Client: How can a helical binder grip a surface that mixes greasy methionines with charged side chains and polar loops? The target is the copper chaperone PCu(A)C from Sphaerotilus natans.

Target sequence: MSLKHSLRALVACTALFTATGAALAQVTVKDPWVRATVAQQKATGAFMQITSTEPVRLVEAKSAAAKIVEIHEMRMEGDRMMMKAIDALDIVPGRALELKPGSYHVMLIDVVKPVNAGDKVPLTLVIEGRDGKRSAVEVSAEARAMNAARPAAAAPEHKHQH

Starting minibinder: NKELEKLQEKYEKEIEKLNKELNKLEKKGKKAEAREVQDMMYILTYKYDQKFEKLEKKLEKKEKKQ

In silico complex, binder last:
């Protein structure tokens, strides 16, 4: 085999190069956060945006921060707000799945300790592909206080000393 | 801010009341009723979250006009 044939074979392999970017089933989580609990609360919600490059399903959420973790839907039924646990949520390419207050969310029930603003809460999202195979996406969600008065720009750390 | 503090106090009082009811139901082994109270606490928190958001935006506009 001459060197010229080897170069042509190399070029053909290069042409296969990036077209085979096989990581097309990429799941991305944006802006993950958890609502901080008040002193006696033992349940709270986690929220985020999830995108995928291929059709997948969110089939389970887990966290060591709580004894029970469920995927919930909150919606208006008539004049009442209702919540229920759901089994799975579809994630389609081109449309983010939004987990947000007042809609779909992850519910953390019987948290093992209070969730304070600034805490990092570990979450595991179980994703099921079209082939039925499951994979895990690890998420670190920052806890946020309901009341935003604290970062209160009124008390900046970079204020000049007097 | 005093308005934010008052709103926070009101929220915490309402949550504490529901949490006491939750604890009683759990002690009695009434799991279904306890879950209903947990749902009520989540919905209450959502309603207050919206009240805080509106109040914070109102205060932000007031500060920017100064």
């Amino acid at each position: 085999m001459s060197l010229k044939h080897s170069l042509r074979a190399l070029v053909a392999c290069t042409a296969l190069f990036t077209a085979t970017g096989a990581a097309l089933a990429q799941v991305t989580v944006k802006d993950p956060w958890v609502r901080a609990t008040v002193a006696q609360q033992k349940a709270t919600g986690a929220f985020m945006q999830i995108t995928s490059t291929e059709p997948v399903r969110l089939v389970e959420a887990k966290s060591a921060a709580a004894k029970i973790v469920e995927i919930h839907e909150m919606r208006m039924e008539g004049d009442r707000m209702m919540m229920k646990a759901i089994d799975a949520l579809d994630i389609v390419p081109g449309r983010a799945l939004e987990l947000k207050p007042g809609s779909y969310h992850v519910m953390l029930i019987d948290v093992v300790k209070p969730v304070n603003a600034g805490d990092k809460v570990p979450l595991t999202l179980v994703i099921e592909g079209r082939d039925g195979k499951r994979s895990a996406v690890e998420v670190s969600a920052e806890a946020r206080a309901m009341n935003a008065a604290r970062p209160a720009a009124a008390a900046p750390e970079h204020k000049h000393q007097h | 801010n005093k308005e934010l503090e008052k709103l926070q106090e009101k929220y915490e009082k309402e949550i504490e009341k529901l949490n006491k009811e939750l604890n009683k139901l759990e002690k009695k082994g009434k799991k279904a009723e306890a879950r209903e109270v947990q749902d009520m606490m989540y919905i209450l928190t959502y309603k207050y979250d919206q009240k805080f958001e509106k109040l914070e935006k109102k205060l932000e506009k007031k500060e920017k006009k100064q």

Consultant: It must cover nonpolar patches without stranding polar groups. Every structure and outcome here is a computed prediction, untested by experiment. Mutations are always in the binder, and each round builds on the reference, the best design so far.

Client: True or false: p.Arg35Tyr, p.Thr45Gln and p.Glu56Trp would together outperform the starting design.

Consultant: False, they are predicted to underperform. Binder Arg35 gives up its salt bridge to target Glu70, a plausible cost. Gln45 keeps threonine's contacts, and Trp56 reaches target Arg150.

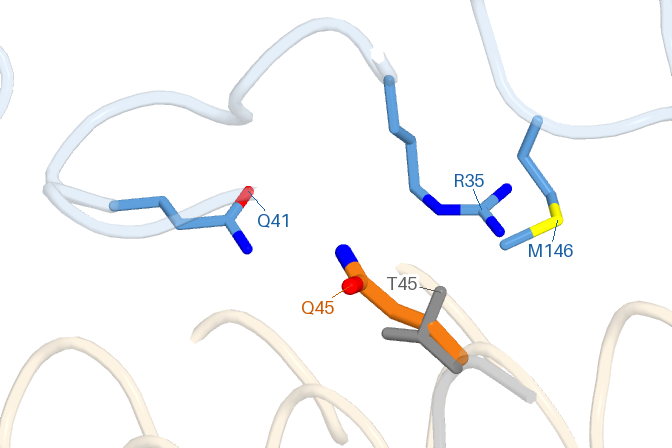
The p.Thr45Gln site near target Arg35, Gln41 and Met146, with the old side chain gray, the new orange and target residues blue. Each close-up shows one of several predicted models, with close polar atoms joined by dashes; a bond that most other predictions lack is treated as absent in the text.

Client: Predict the consequence of p.Glu16Leu, p.Asn19Leu, p.Asp39Arg and p.Lys47Glu.

Consultant: Probably weaker engagement. Leu19 cannot make asparagine's hydrogen bond to the target's Gln40 backbone, Glu47 only grazes target Met81, and Leu16 has no steady partner. Arg39 pairs with target Glu70, but the binder shifts.

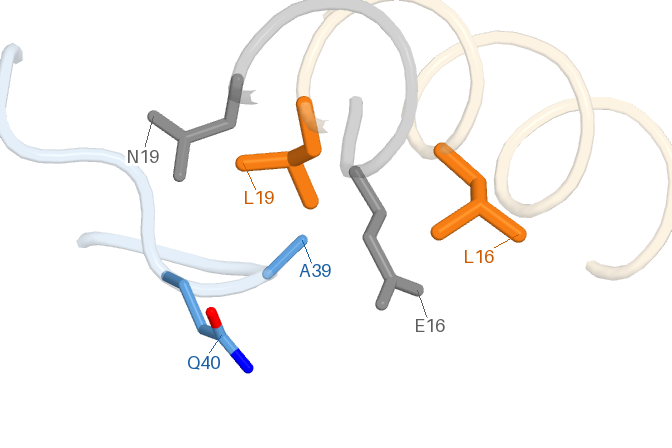
Mutations p.Asn19Leu and p.Glu16Leu with target Ala39 and Gln40.

Client: Do p.Glu9Ala, p.Ile15Met and p.Asp49Ser make a stronger binder or a weaker one?

Consultant: A weaker one, by prediction. Ser49 loses aspartate's salt bridge to target Arg35, and Met15 keeps target Gln41 but lets go of Val38. Position 9 makes no steady contact either way.

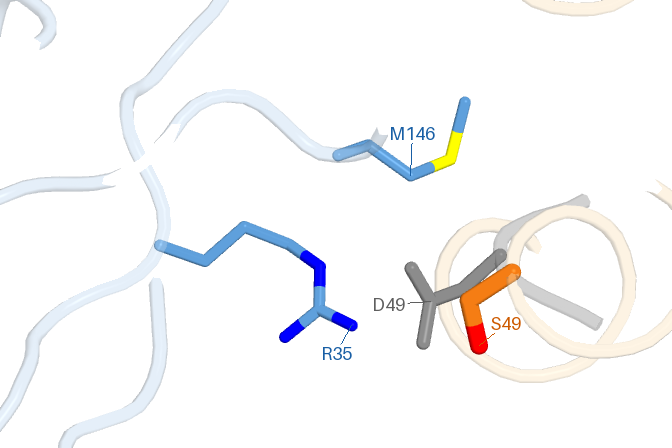
The p.Asp49Ser site with target Arg35 and Met146.

Client: Would p.Glu56Phe and p.Glu63Ala be worth keeping?

Consultant: Yes, predicted binding improves, and this becomes the reference. Glu56 merely brushed target Asn147, whereas Phe56 lies along the loop from Asn147 to Arg150. Position 63 has no steady contact, so the ring is the likelier contributor, though it is not tested alone.

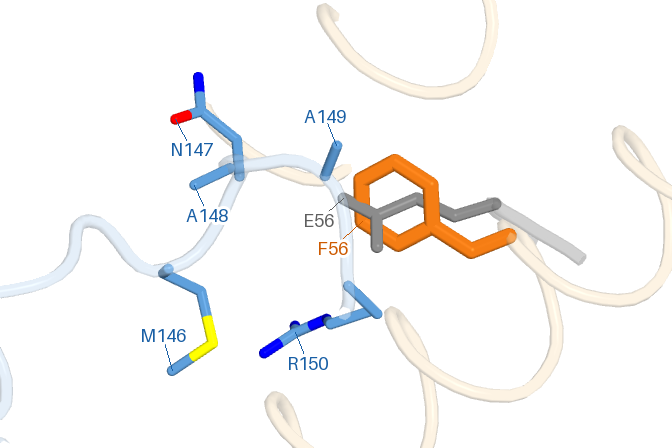
The p.Glu56Phe site beside target Met146 through Arg150.

Client: Say we introduce p.Ile15Phe and p.Tyr46Ile. Gain, loss or no real change?

Consultant: A large predicted loss. Tyr46 spans target Met74, Met81, Pro101 and Gly102, while the shorter isoleucine reaches only Met74 and Pro101. Phe15 loses target Gln41, and the binder moves, shedding first-helix contacts.

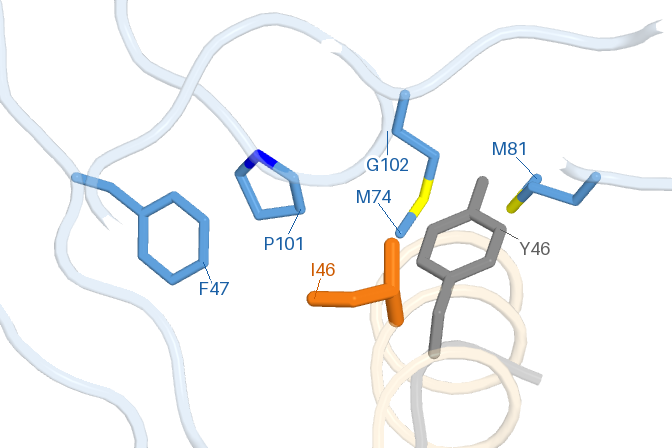
The p.Tyr46Ile site with target Phe47, Met74, Met81, Pro101 and Gly102.

Client: True or false: p.Asn23Ser with p.Asp49Glu would beat the reference.

Consultant: False, the pair is expected to fall short. In the reference, Asp49 bridges to both Arg35 and Arg150 of the target. The longer glutamate keeps only the Arg35 bridge, so equal charge need not mean equal fit. Ser23 drops a faint contact with target Lys42.

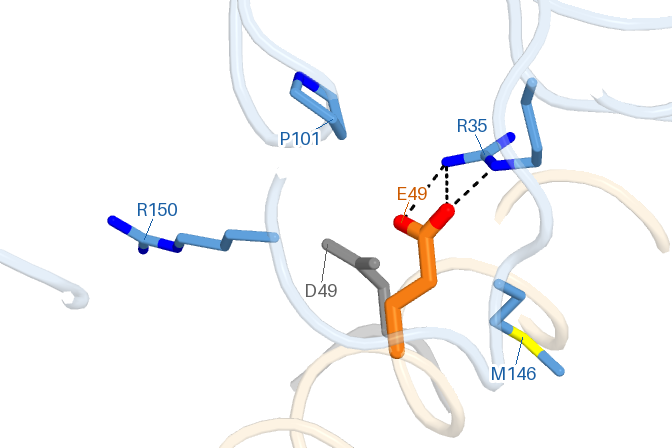
The p.Asp49Glu site with target Arg35, Pro101, Met146 and Arg150.

Client: What would p.Gln8Asn, p.Ile15Met, p.Asp49Ser and p.Phe56Met do to engagement?

Consultant: Probably weaken it greatly. Met56 covers only Ala148 and Ala149 of the target loop, and the shorter Asn8 scarcely reaches Asn147. Ser49 forfeits both salt bridges, and Met15 again loses target Val38.

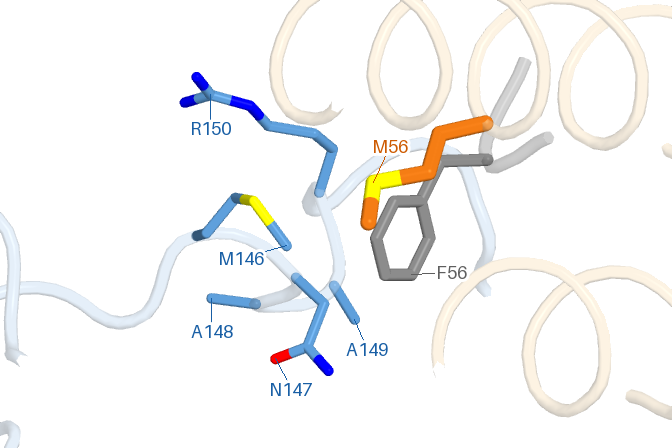
The p.Phe56Met site along target Met146 through Arg150.

Client: Stronger or weaker with p.Ile15Phe, p.Tyr46Leu and p.Asp49Glu?

Consultant: Much weaker, as modelled. Leu46 keeps target Pro101 and Gly102 but leaves both methionines. Phe15 loses target Gln41, Glu49 loses target Arg150, and the binder shifts. Both replacements of Tyr46 so far come with Phe15, so the blame cannot be divided.

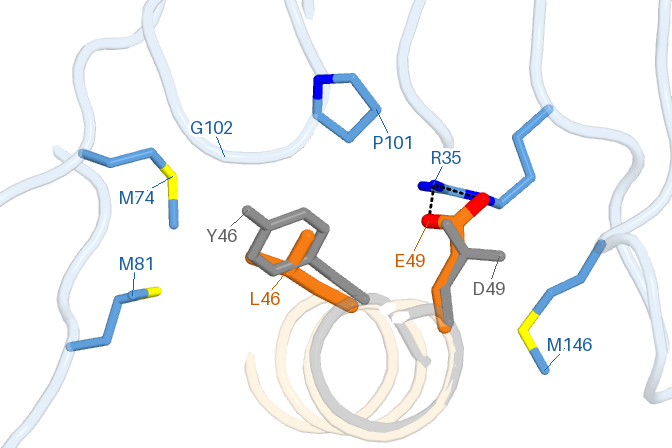
Mutations p.Tyr46Leu and p.Asp49Glu near target Arg35, Met74, Met81, Pro101, Gly102 and Met146, with the old binder laid onto the new pose.

Client: Are p.Gln8Tyr, p.Asn19Ile, p.Arg35Lys and p.Tyr42Thr worth adopting?

Consultant: No, predicted binding declines sharply. Tyr42 sits against target Phe47, Met74, Met83 and Met107 and hydrogen-bonds to His105. Threonine retains just Met83 and Met107, probably leaving a hollow. Lys35 loses the bridge to target Glu70, Ile19 loses its position's hydrogen bond, and the binder moves, although Tyr8 still meets target Asn147.

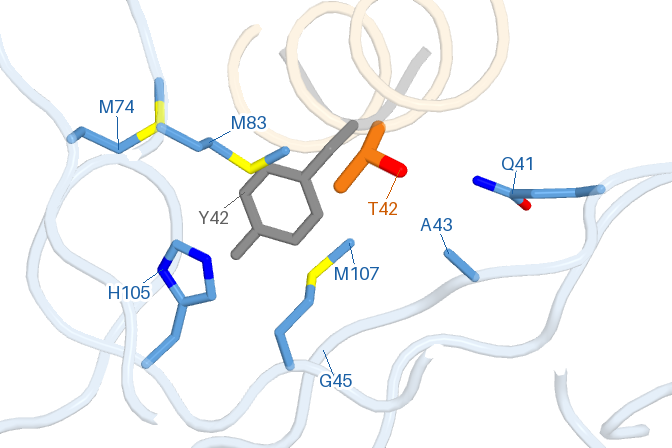
The p.Tyr42Thr site amid target Gln41, Ala43, Gly45, Met74, Met83, His105 and Met107.

Client: Suppose we make p.Tyr11Leu, p.Glu26Lys and p.Gln38Phe. Gain, loss or neither?

Consultant: A predicted gain, and all three carry forward. Lys26 replaces a like-charge encounter with target Asp110 by a salt bridge. Phe38 rests on target Lys42, Ala43, Ile109 and Asp110, a patch glutamine hardly reached. Leu11 preserves the contacts with target Val38 and Met146. Charge matching and added burial may both help.

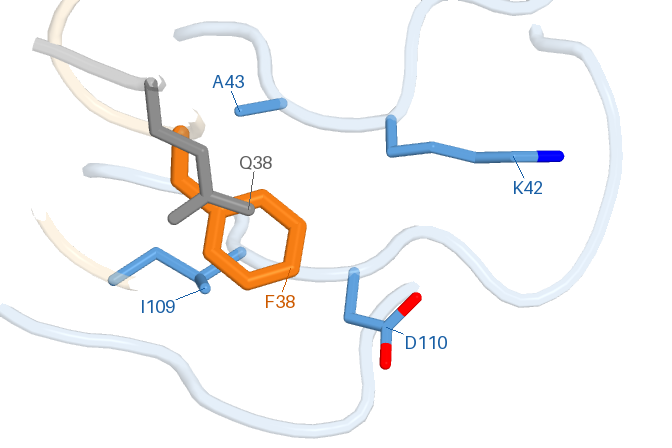
The p.Gln38Phe site with target Lys42, Ala43, Ile109 and Asp110.

Client: True or false: p.Asn19Trp with p.Phe56Ile would outperform the reference.

Consultant: False, they are predicted to do far worse. Ile56 holds target Asn147 but loses Ala148. Trp19 still meets target Gln40, yet its bulk may disturb its neighbors, since binder Leu22 leaves target Lys42 and the Lys26 salt bridge breaks.

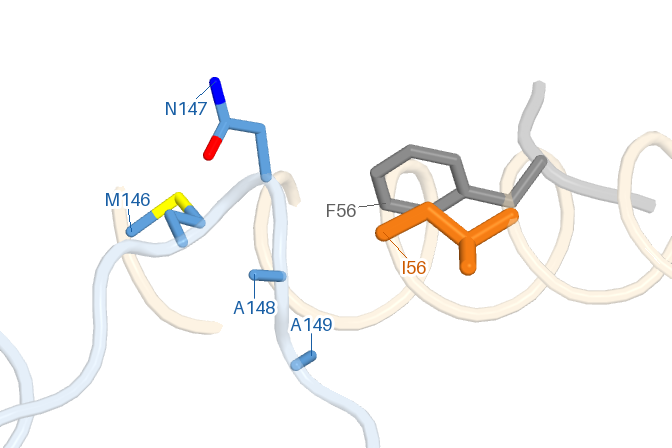
The p.Phe56Ile site beside target Met146 through Ala149.

Client: What do you predict for p.Ile15Met, p.Glu16Ala, p.Thr45Ala and p.Asp49Ser?

Consultant: Probably stronger engagement, making this the new reference. Met15 holds both target Val38 and Gln41, and Ser49 trades salt bridges for a hydrogen bond to target Arg35. Both alanines touch only lightly, while binder Asn19 gains a hydrogen bond to target Gln40. Met15 and Ser49 appear in two earlier losses, so context seems to matter. The smaller side chains may let the helices settle differently.

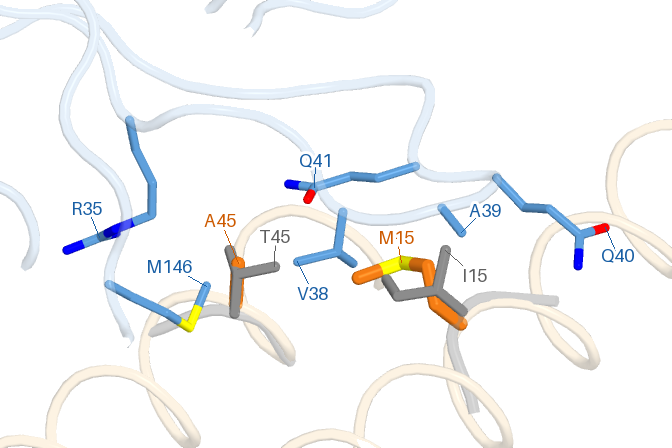
Mutations p.Ile15Met and p.Thr45Ala with target Arg35, Val38 through Gln41, and Met146.

Client: Which describes p.Leu11Gln, p.Leu22Phe and p.Phe52Asn, stronger or weaker?

Consultant: Weaker, in the prediction. Polar Gln11 loses target Met146, Phe22 loses target Lys42, and the Lys26 salt bridge goes too. Asn52 still touches target Met146 and Asn147, but offers less nonpolar surface.

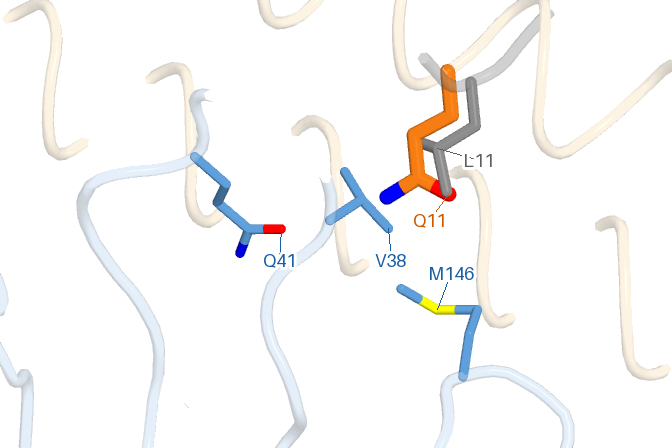
The p.Leu11Gln site with target Val38, Gln41 and Met146.

Client: Would p.Lys26Arg, p.Arg35Pro, p.Met41Ile and p.Tyr48Arg be worth keeping?

Consultant: No, expected binding falls steeply. No reliable pose emerges, so new contacts cannot be read. Proline removes the partner of target Glu70 and tends to break helices, making it a suspect. The other positions previously met target Asp110 (Lys26), Gln41 and Lys42 (Met41), and, faintly, Met146 (Tyr48).

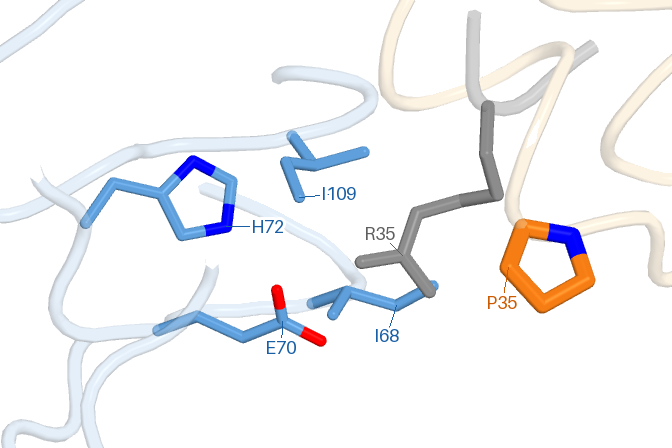
The p.Arg35Pro variant laid onto the earlier pose, near target Ile68, Glu70, His72 and Ile109.

Client: Say we engineer p.Glu12Trp and p.Tyr46Val. Gain, loss or no change?

Consultant: A large predicted loss, with the binder's placement uncertain. Valine is probably too short to span target Met74, Met81, Pro101 and Gly102 as tyrosine does. Trp12 also adds bulk where glutamate only grazed target Ala39.

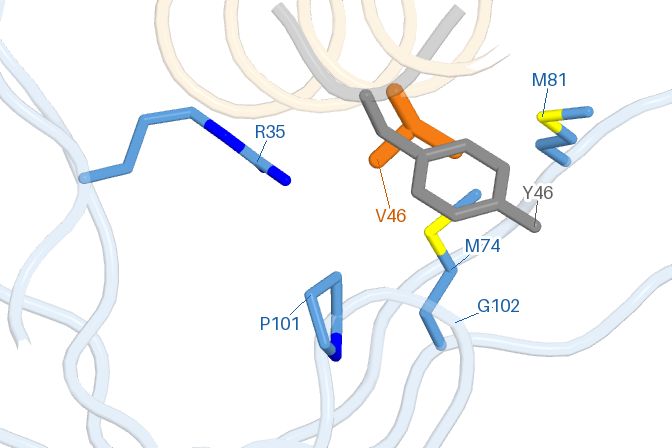
The p.Tyr46Val variant laid onto the earlier pose, near target Arg35, Met74, Met81, Pro101 and Gly102.

Client: True or false: p.Glu9Lys, p.Val37Thr, p.Phe38Tyr and p.Phe56Gln would beat the reference.

Consultant: False, the prediction is roughly a tie, so the reference stands. Tyr38 keeps phenylalanine's contacts, and positions 9 and 37 have no steady ones. Gln56 swaps loop packing for a hydrogen bond to the target's Asn147 backbone, suggesting that a ring is not essential there.

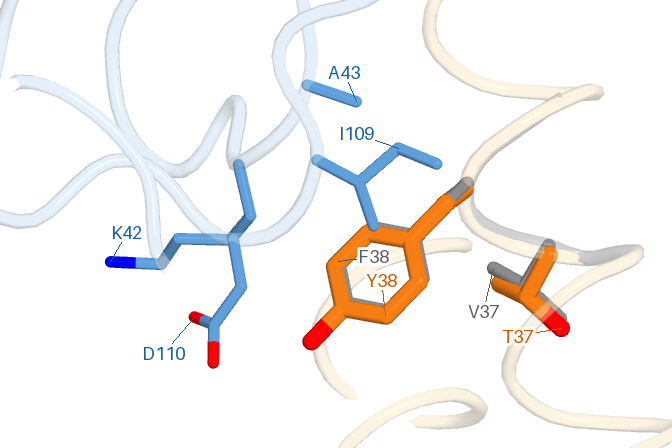
Mutations p.Phe38Tyr and p.Val37Thr with target Lys42, Ala43, Ile109 and Asp110.

Client: Which design comes out best overall?

Consultant: The one combining rounds four, ten and twelve. It is predicted to bind far better than the start, with a confidently modelled interface.

Final sequence: NKELEKLQEKLEKEMAKLNKELNKLKKKGKKAEAREVFDMMYILAYKYSQKFEKLFKKLEKKAKKQ

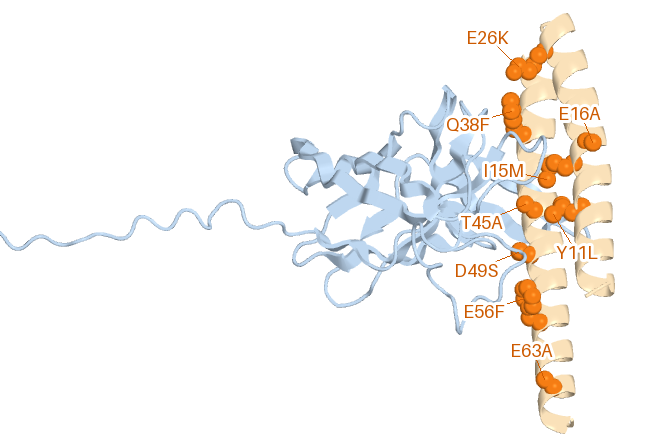
The final complex, with the target pale blue, the binder pale orange and side chains differing from the start as orange spheres.

Client: So what does this target want?

Consultant: The predictions favor tyrosines at binder positions 42 and 46, covering the target's methionine-rich face, with Tyr42 hydrogen-bonding to target His105. They favor an aromatic ring at 38 over target Ile109, and Lys26 and Arg35 opposite target Asp110 and Glu70. Nonpolar Leu11, Met15 and Phe52 cover target Val38 and Met146, while Asn19 and Leu22 suit the target's Gln40 to Lys42 loop. Position 56 accepts phenylalanine or glutamine, and Ser49 works alongside Ala16 and Ala45.

They disfavor smaller aliphatic or polar replacements for the two tyrosines, hydrophobic replacements for Asn19, losing binder Arg35, and proline within the helix. Since every mutation comes with others, these preferences remain inferences.